A phenylalanine stands on a helix of the bacterial flagellar protein FliS, and the light chain of our starting antibody gathers around its ring. We will follow what mutations in the antibody do to this interface. Every structure here is a computer prediction, and every effect is calculated from the modelled interface, not measured.

Our target, FliS, is: MNIAFARNEYTNTKTNSLSSKAENFEAISFALDQLLNSMQGLRETSDIEQKDSCFEKSLTSIYFLQKCLDFEAGGELAKNLFRVYEFSRQAVLDFVLREKGSENMDKSIEYVTLIKEGWTEIESSL

Our starting Fv is: VH: DVQLQESGPGLVKPSQSLSLTCSVTGYSISNYYDSSWIRQFPGNKLEWMGYIRYVKTTGFNPSLKSRFSITRDTSKNQFFLKLNSVTTEDTATYYCTRSTDDTHFFDFWGQGTSVTVSS VL: DIQLTQTTSSLSASLGDRVTISCRASQDVGYRLNWYQQKPDGTVKLLIYYMFMRQSGVPSRFTASGSGRDYSLAISNLEQEDIATYFCQQSYSSYWTFGGGTKLEIK

The two are predicted to dock like this:
């Protein structure tokens, strides 16, 4: 996943003061972490309550990340991020509701990890 | 294989109640998915009527709220429409549909059942 | 109440053509704009959700886009099976509305 891709999409969709940018950056970082942690938790837990919590957090994080994209400012790059998050949503549903294996969820974890790494590099350069 | 199928009377008299059933196979109506009724009037206009969520809460089109109800029986994997005090303006094809908790696009539709309201 | 306007109620095209069906929202609905195909026998299928996402099983010749309040569905390489009425629908507000439909006929 291209670092410039991730930086452009979220920087462009967030207006505009330094404190507003810092707060939005932190919120996106938190959502990426929560998505990764909850997908990994789904794969690893057999406890019903923890599984339900991870499922809810996965879907909530995906919704937040998709909602934050600006397609006019980001164009095809924003659409590509949206597609990755939609792939993640389908992978979570397949694993949890359709009792399919974790192959697509493992790929989703890979893609989101790359996005998070690119996002973290942007944060350290600010 | 996801399937939704409407059933119920095709003819209802004015002032009576319309009752329809949606029978669902291929997924559980109590597991993540919301269930909706949509109707299509003569002349093609589509109108969303209301939903029942997997957690049992409901939402309604404001224009129908007092006449329309939606219920379910999870043991039979069915959900139901009841529309009170019908008039000829309720003549339509009625569809049952599935959506997701947070998205509300309708990814599966029944084949539709035609209902005529007349004497 | 968010109104969706499909100003073209009917259009006719030839096999192999490309057509574009328009939908204008009374306010910006973001990515929460979906497209449906209704065949002449009344069966309805989701084609596009979230403005540009193709539903599973939908051919790649169906594409869609949007900017501001203007949304469009494009169908390339028209086939006989594309004879249908096409509806847009918004899922932005707390209750959902549909466009009036655009009937596609193929000569």
């Amino acid at each position: 996943m291209n670092i410039a891709f991730a930086r452009n999409e979220y920087t462009n969709t967030k207006t505009n003061s330094l404190s507003s940018k810092a707060e939005n950056f932190e919120a996106i970082s938190f959502a990426l972490d929560q998505l990764l942690n909850s997908m990994q938790g789904l794969r690893e837990t057999s406890d019903i309550e923890q599984k339900d919590s991870c499922f809810e957090k996965s879907l909530t994080s995906i919704y937040f990340l998709q909602k934050c994209l600006d397609f006019e400012a980001g164009g095809e790059l924003a659409k590509n991020l949206f597609r990755v998050y939609e792939f993640s949503r389908q992978a979570v549903l397949d694993f949890v509701l359709r009792e399919k294996g974790s192959e697509n969820m493992d790929k989703s974890i890979e893609y989101v990890t790359l996005i998070k790494e690119g996002w973290t590099e942007i944060e350290s350069s600010l | 294989d996801v399937q939704l199928q409407e059933s119920g009377p095709g003819l209802v008299k004015p002032s009576q109640s319309l009752s329809l059933t949606c029978s669902v196979t291929g997924y559980s109506i109590s597991n993540y998915y919301d269930s909706s009724w949509i109707r299509q009037f003569p002349g093609n206009k589509l109108e969303w009527m209301g939903y029942i969520r997997y957690v049992k809460t409901t939402g309604f089109n404001p224009s129908l709220k007092s006449r329309f109800s939606i219920t379910r029986d999870t043991s039979k994997n069915q959900f139901f429409l009841k529309l009170n005090s019908v008039t000829t303006e309720d003549t339509a094809t009625y569809y049952c549909t599935r959506s997701t908790d947070d998205t509300h696009f309708f990814d599966f539709w029944g084949q539709g059942t035609s209902v005529t309201v007349s004497s | 109440d968010i109104q969706l306007t499909q100003t073209t109620s009917s259009l006719s095209a030839s096999l192999g053509d490309r057509v574009t069906i328009s939908c204008r929202a009374s306010q910006d609905v973001g990515y929460r704009l979906n497209w449906y195909q209704q065949k002449p026998d009344g069966t309805v299928k989701l084609l596009i959700y979230y403005m540009f996402m193709r539903q599973s099983g939908v051919p790649s010749r169906f594409t869609a886009s949007g900017s501001g309040r203007d949304y469009s569905l494009a169908i390339s390489n028209l086939e006989q099976e594309d004879i249908a009425t096409y509806f847009c629908q918004q899922s932005y507000s707390s209750y959902w509305t549909f466009g009036g439909g655009t009937k596609l006929e193929i000569k």

HC and LC mark the antibody's heavy and light chains, and numbering is sequential along each chain. The central ring is FliS Phe82, met by LC Tyr31, Tyr50, Phe52 and Met53. Nearby, LC Tyr49 hydrogen-bonds to FliS Glu86, while HC Tyr32 rests against FliS Phe55 and Leu97. Each design is built on, and compared with, the best so far, which I call the parent sequence.

We begin with HC N31W and HC Y32M, and predicted affinity is far lower. HC Asn31 only grazes FliS Leu97, but HC Tyr32 covers a hydrophobic patch, and the mutant cannot be placed reliably. Either the added bulk or the lost ring could be responsible.

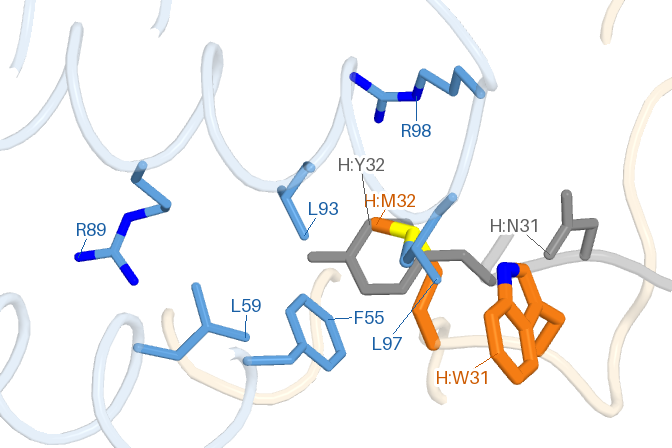
HC N31W and Y32M near FliS Phe55 and Leu97, with old side chains gray, new ones orange and target residues blue. The close-ups each come from a single predicted structure, whose polar contacts are dashed; a bond that most other predictions lack is treated as absent in the text.

With HC V55N and LC F52E, the modelled interaction gets weaker. HC Val55 has no lasting contact, whereas LC Phe52 lies among FliS Phe71, Lys79, Phe82 and Arg83. A carboxylate probably suits those rings poorly, but the mutant's position is uncertain and the two effects cannot be separated.

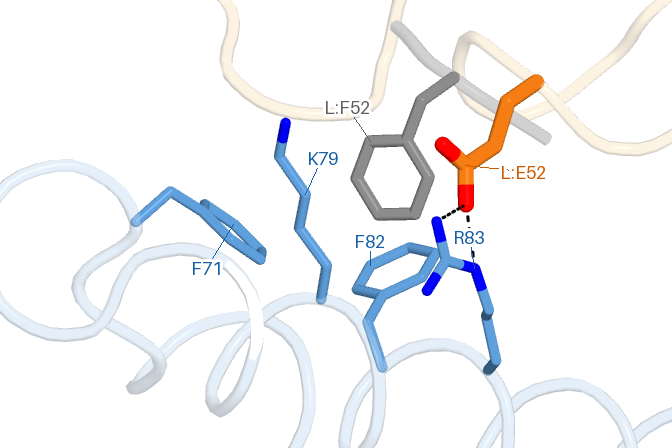
LC F52E among FliS Phe71, Lys79, Phe82 and Arg83.

Combining LC Y49K with LC F52D gives a much poorer predicted binder. Lysine might seem a natural partner for FliS Glu86, yet no dependable complex emerges. Trading two contacting rings for charges plausibly costs too much packing.

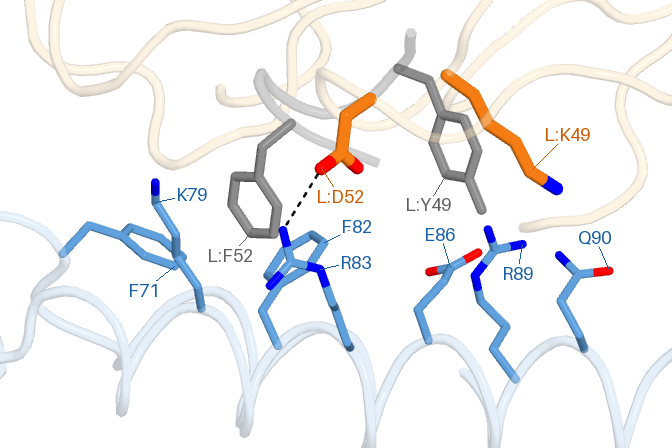
LC Y49K and F52D with FliS Phe71, Phe82 and Glu86.

Next come HC Y32F and HC D102E, and the predicted effect is strongly negative. One removes a hydroxyl from the ring against FliS Phe55 and Leu97; the other lengthens an acid with no stable partner. Both look conservative, and with no trustworthy structure for the mutant, the cause stays open.

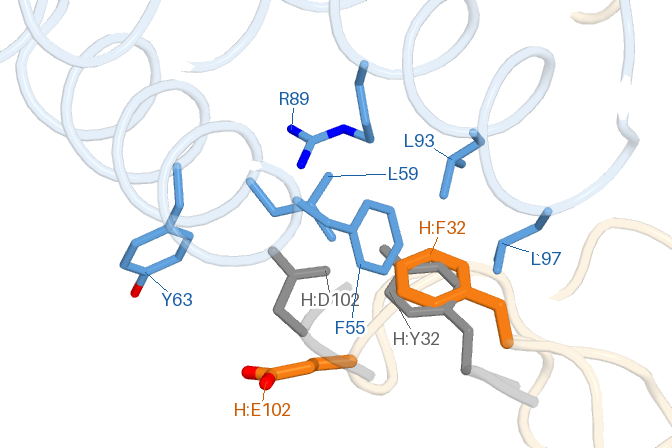
HC Y32F and D102E with FliS Phe55, Tyr63 and Leu97.

The design carrying LC Y31V and LC M51I is expected to be a far weaker binder. In the parent sequence, these positions touch FliS Phe82 and Phe71, respectively. Shorter, branched side chains may fail to reach them, though the model settles on no clear arrangement.

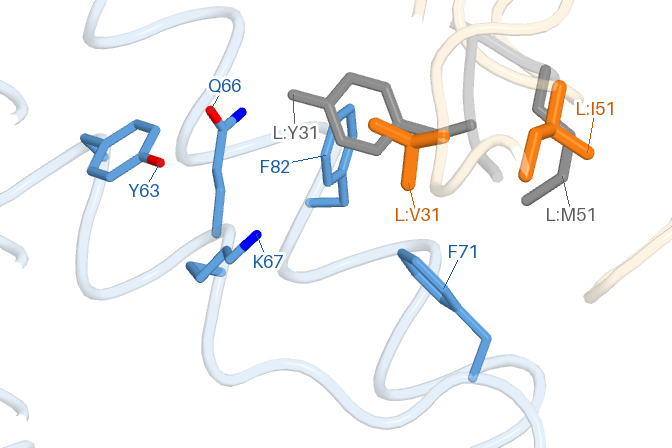
LC Y31V and M51I beside FliS Tyr63, Phe71 and Phe82.

With HC D101F, predicted affinity is higher. The aspartate makes no consistent contact, while the phenylalanine lies against FliS Glu56 and Leu59, and HC Tyr54 gains a hydrogen bond to that same glutamate. The ring likely helps by covering the leucine and the glutamate's carbon stem. This design becomes the parent sequence.

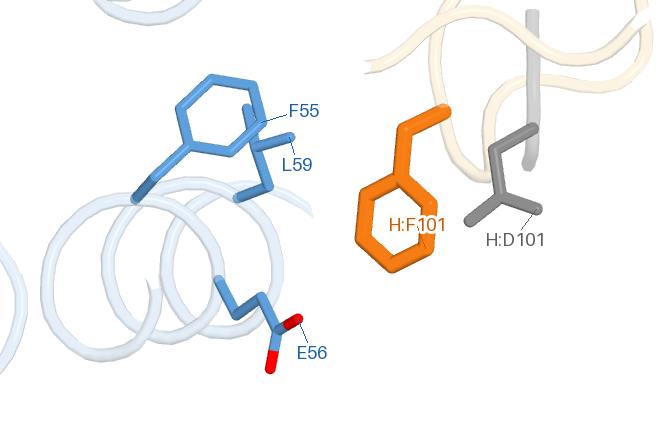
HC D101F beside FliS Phe55, Glu56 and Leu59.

Adding HC Y54G and LC Y49R makes the modelled interaction much weaker. The original tyrosines hydrogen-bond to FliS Glu56 and Glu86, respectively, and without them the antibody has no well-defined placement. Glycine has no side chain to offer, and arginine's charge apparently does not rescue the pair.

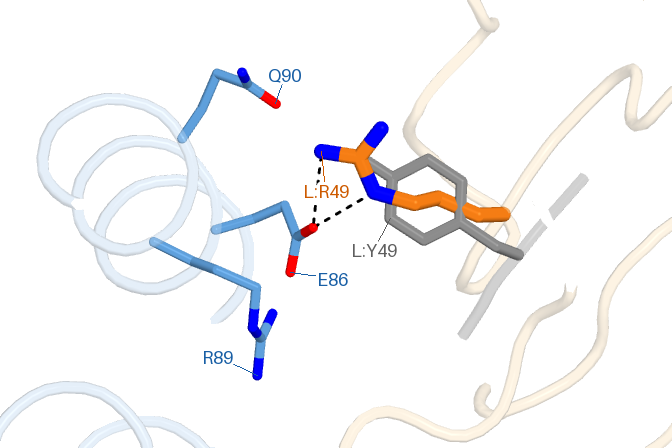
LC Y49R near FliS Glu86, Arg89 and Gln90.

For LC Y49S with LC F52A, the predicted effect is negative. Both small side chains lose hold of the target, and the antibody shifts. HC Phe101 picks up FliS Thr60 and HC His104 meets FliS Tyr63, but LC Met53 leaves FliS Phe82. The new contacts seem not to repay the lost aromatic packing.

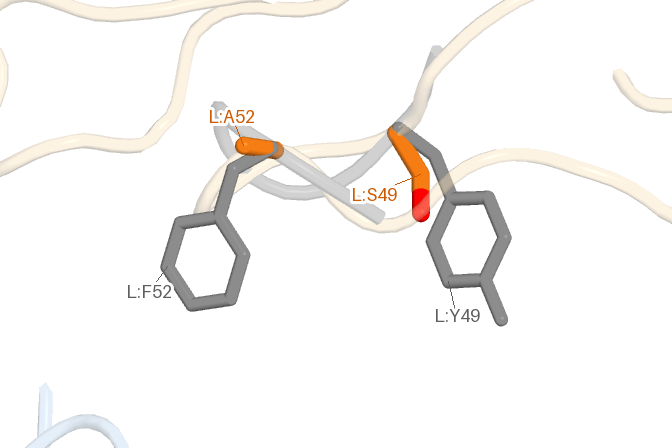
LC Y49S and F52A, with the earlier binder superimposed on the new pose.

LC Y49A alone yields a far poorer predicted binder. The hydrogen bond and packing at FliS Glu86 disappear, the antibody moves, and LC Met51 and Phe52 come away from FliS Phe71. This framework tyrosine may therefore help position the neighboring loop. The contacts do not explain why the preceding double mutation costs less.

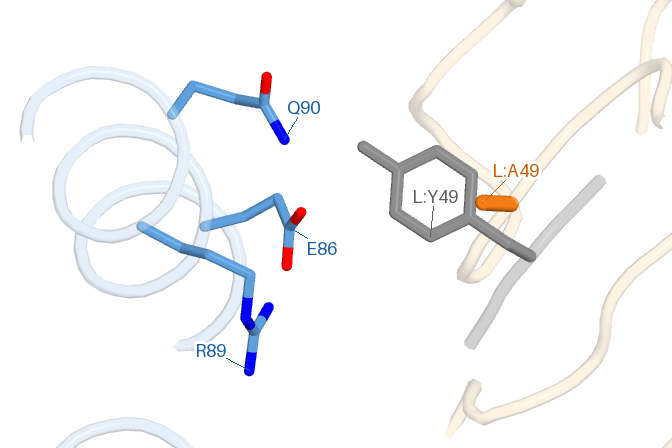
LC Y49A with FliS Glu86, Arg89 and Gln90.

What about LC Y49F? Predicted affinity is much lower. The ring survives and only the hydroxyl goes, yet the complex is no longer predicted with confidence. That suggests the hydrogen bond to FliS Glu86 matters, and that a ring alone is insufficient.

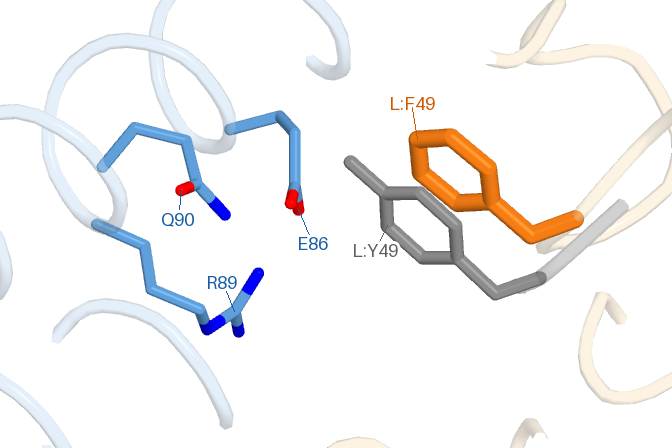
LC Y49F beside FliS Glu86, Arg89 and Gln90.

One position along, LC Y50W is expected to give a much weaker binder. Tryptophan keeps the contact with FliS Phe82 and reaches FliS Arg89. Other contacts form too, but LC Tyr31 loses FliS Gln66 and Phe82, and LC Met51 loses FliS Phe71. The larger ring appears to displace its neighbors.

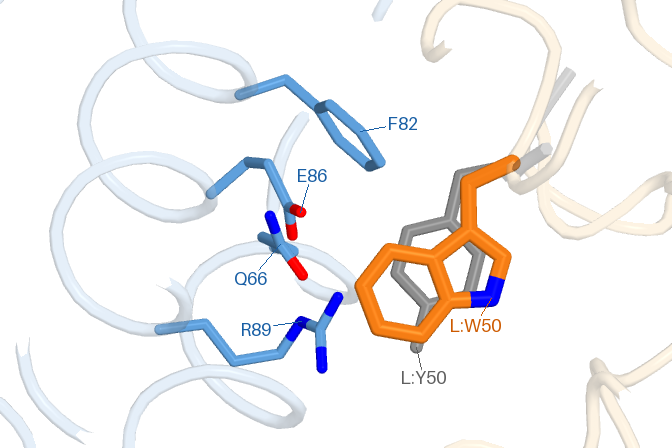
LC Y50W among FliS Gln66, Phe82, Glu86 and Arg89.

HC Y32N has a large negative predicted effect. In the current parent sequence, this tyrosine hydrogen-bonds to FliS Asp52 and also nestles against FliS Phe55, Val96 and Leu97. Asparagine is presumably too short and polar to do both jobs, and the mutant finds no convincing fit.

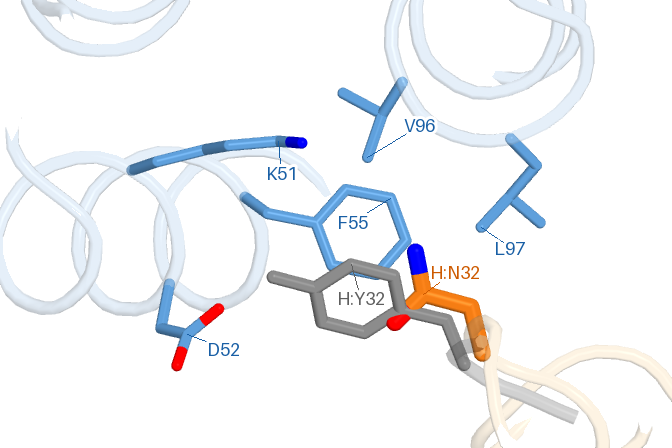
HC Y32N, overlaid on the earlier pose, with FliS Asp52, Phe55, Val96 and Leu97.

Pairing HC H104Y with LC Y31F gives a far better predicted binder. HC position 104 has no persistent contact before or after. LC Phe31 retains FliS Tyr63, Gln66, Lys67 and Phe82, letting go of Phe71. Elsewhere, HC Tyr32 reaches FliS Lys51, and LC Tyr49 adds a hydrogen bond to FliS Gln90. The benefit may be indirect, and neither mutation can claim it alone. Both join the parent sequence.

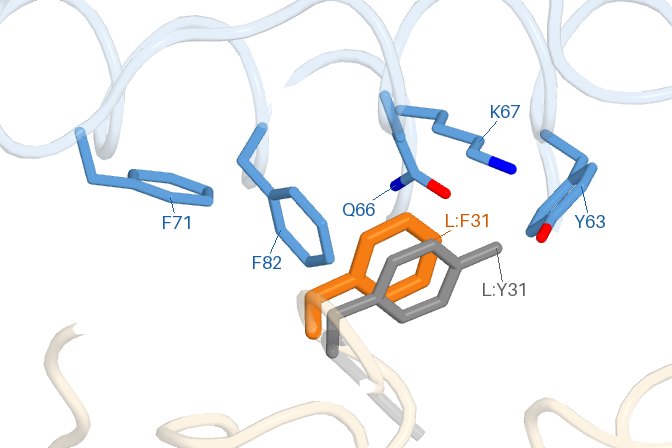
LC Y31F among FliS Tyr63, Gln66, Lys67, Phe71 and Phe82.

After HC D102Q, the modelled interaction gets far weaker. Unlike the unengaged aspartate, glutamine hydrogen-bonds to FliS Thr60, and the light chain gains contacts as well. However, HC Asn31, Tyr32 and Phe101 lose FliS Leu97, Lys51 and Phe55, respectively. The new bond seems to come at the expense of more valuable packing.

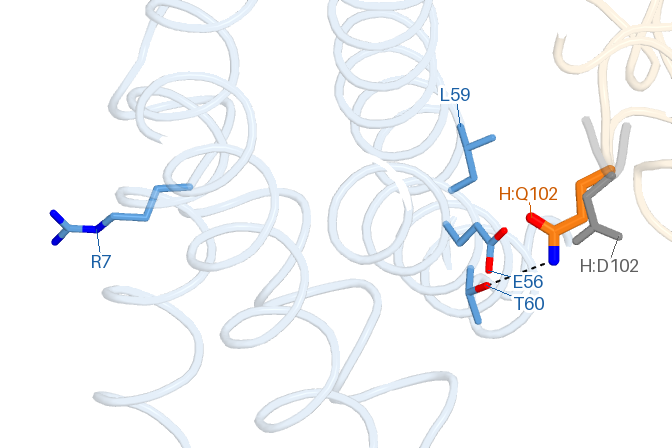
HC D102Q near FliS Glu56, Leu59 and Thr60.

Now take HC N31R with HC F105Y: predicted affinity is sharply lower. The tyrosine keeps the ring against FliS Arg89 and adds a hydrogen bond to it. But where asparagine rests on FliS Leu97, the new arginine merely brushes the surface. HC Tyr32 also loses FliS Lys51 and LC Tyr49 its bond to FliS Gln90, hinting at a wider disturbance.

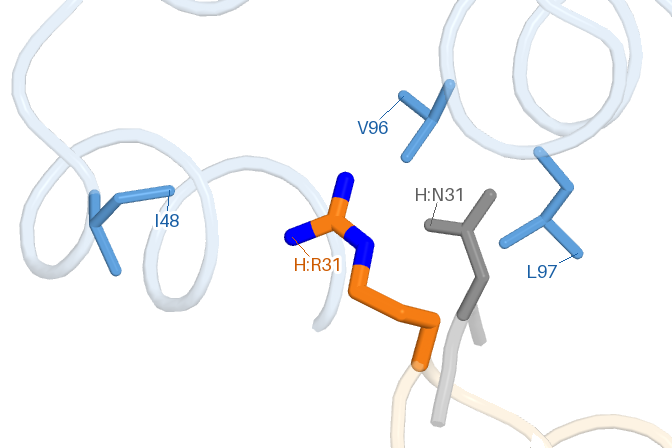
HC N31R near FliS Ile48, Val96 and Leu97.

HC F101M together with LC M53Y makes a poorer predicted binder. HC Met101 keeps FliS Glu56 and Leu59 but misses Phe55, while LC Tyr53 keeps FliS Glu86 but gives up Phe82 and Arg83. Contacts around FliS Tyr63 also rearrange. Reduced coverage of the target's phenylalanines is a plausible cause, and either mutation could contribute.

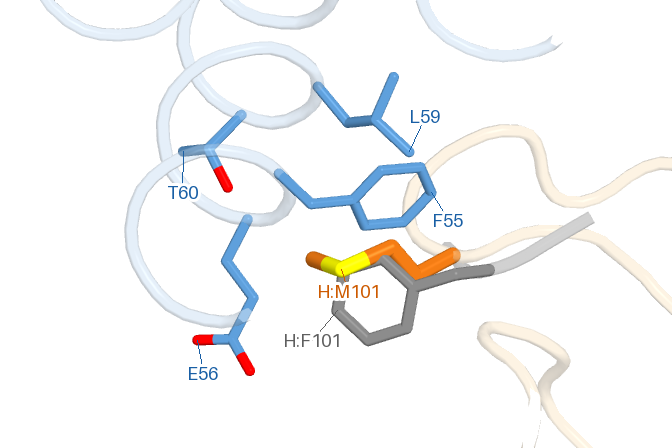
HC F101M with FliS Phe55, Glu56, Leu59 and Thr60.

The best design overall carries HC D101F, HC H104Y and LC Y31F, and is expected to be a far stronger binder than the starting Fv.

Its sequence is: VH: DVQLQESGPGLVKPSQSLSLTCSVTGYSISNYYDSSWIRQFPGNKLEWMGYIRYVKTTGFNPSLKSRFSITRDTSKNQFFLKLNSVTTEDTATYYCTRSTFDTYFFDFWGQGTSVTVSS VL: DIQLTQTTSSLSASLGDRVTISCRASQDVGFRLNWYQQKPDGTVKLLIYYMFMRQSGVPSRFTASGSGRDYSLAISNLEQEDIATYFCQQSYSSYWTFGGGTKLEIK

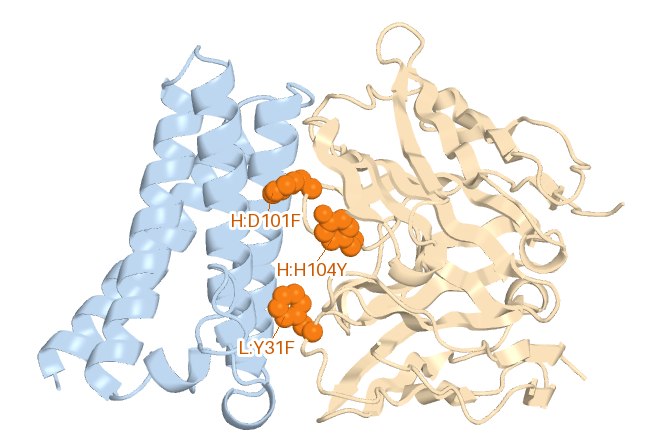
The whole final complex, with FliS pale blue, the antibody pale orange and side chains that differ from the start as orange spheres.

So what does FliS want from a binder? The predictions favor aromatic rings over its hydrophobic patches, with hydroxyls where its acidic side chains can accept them. On the heavy chain, that means Phe101 against FliS Phe55 and Leu59, and Tyr32 spanning FliS Asp52, Phe55 and Leu97, supported by HC Tyr54 at FliS Glu56. On the light chain, they favor tyrosine specifically at position 49, facing FliS Glu86 and Gln90, while LC Phe31, Tyr50, Phe52 and Met53 surround FliS Phe82. LC Phe31 and HC Tyr104 are supported only as a pair.

The same predictions argue against replacing the contacting rings with small or charged residues, enlarging LC Tyr50 to tryptophan, or gaining a hydrogen bond at the cost of established packing.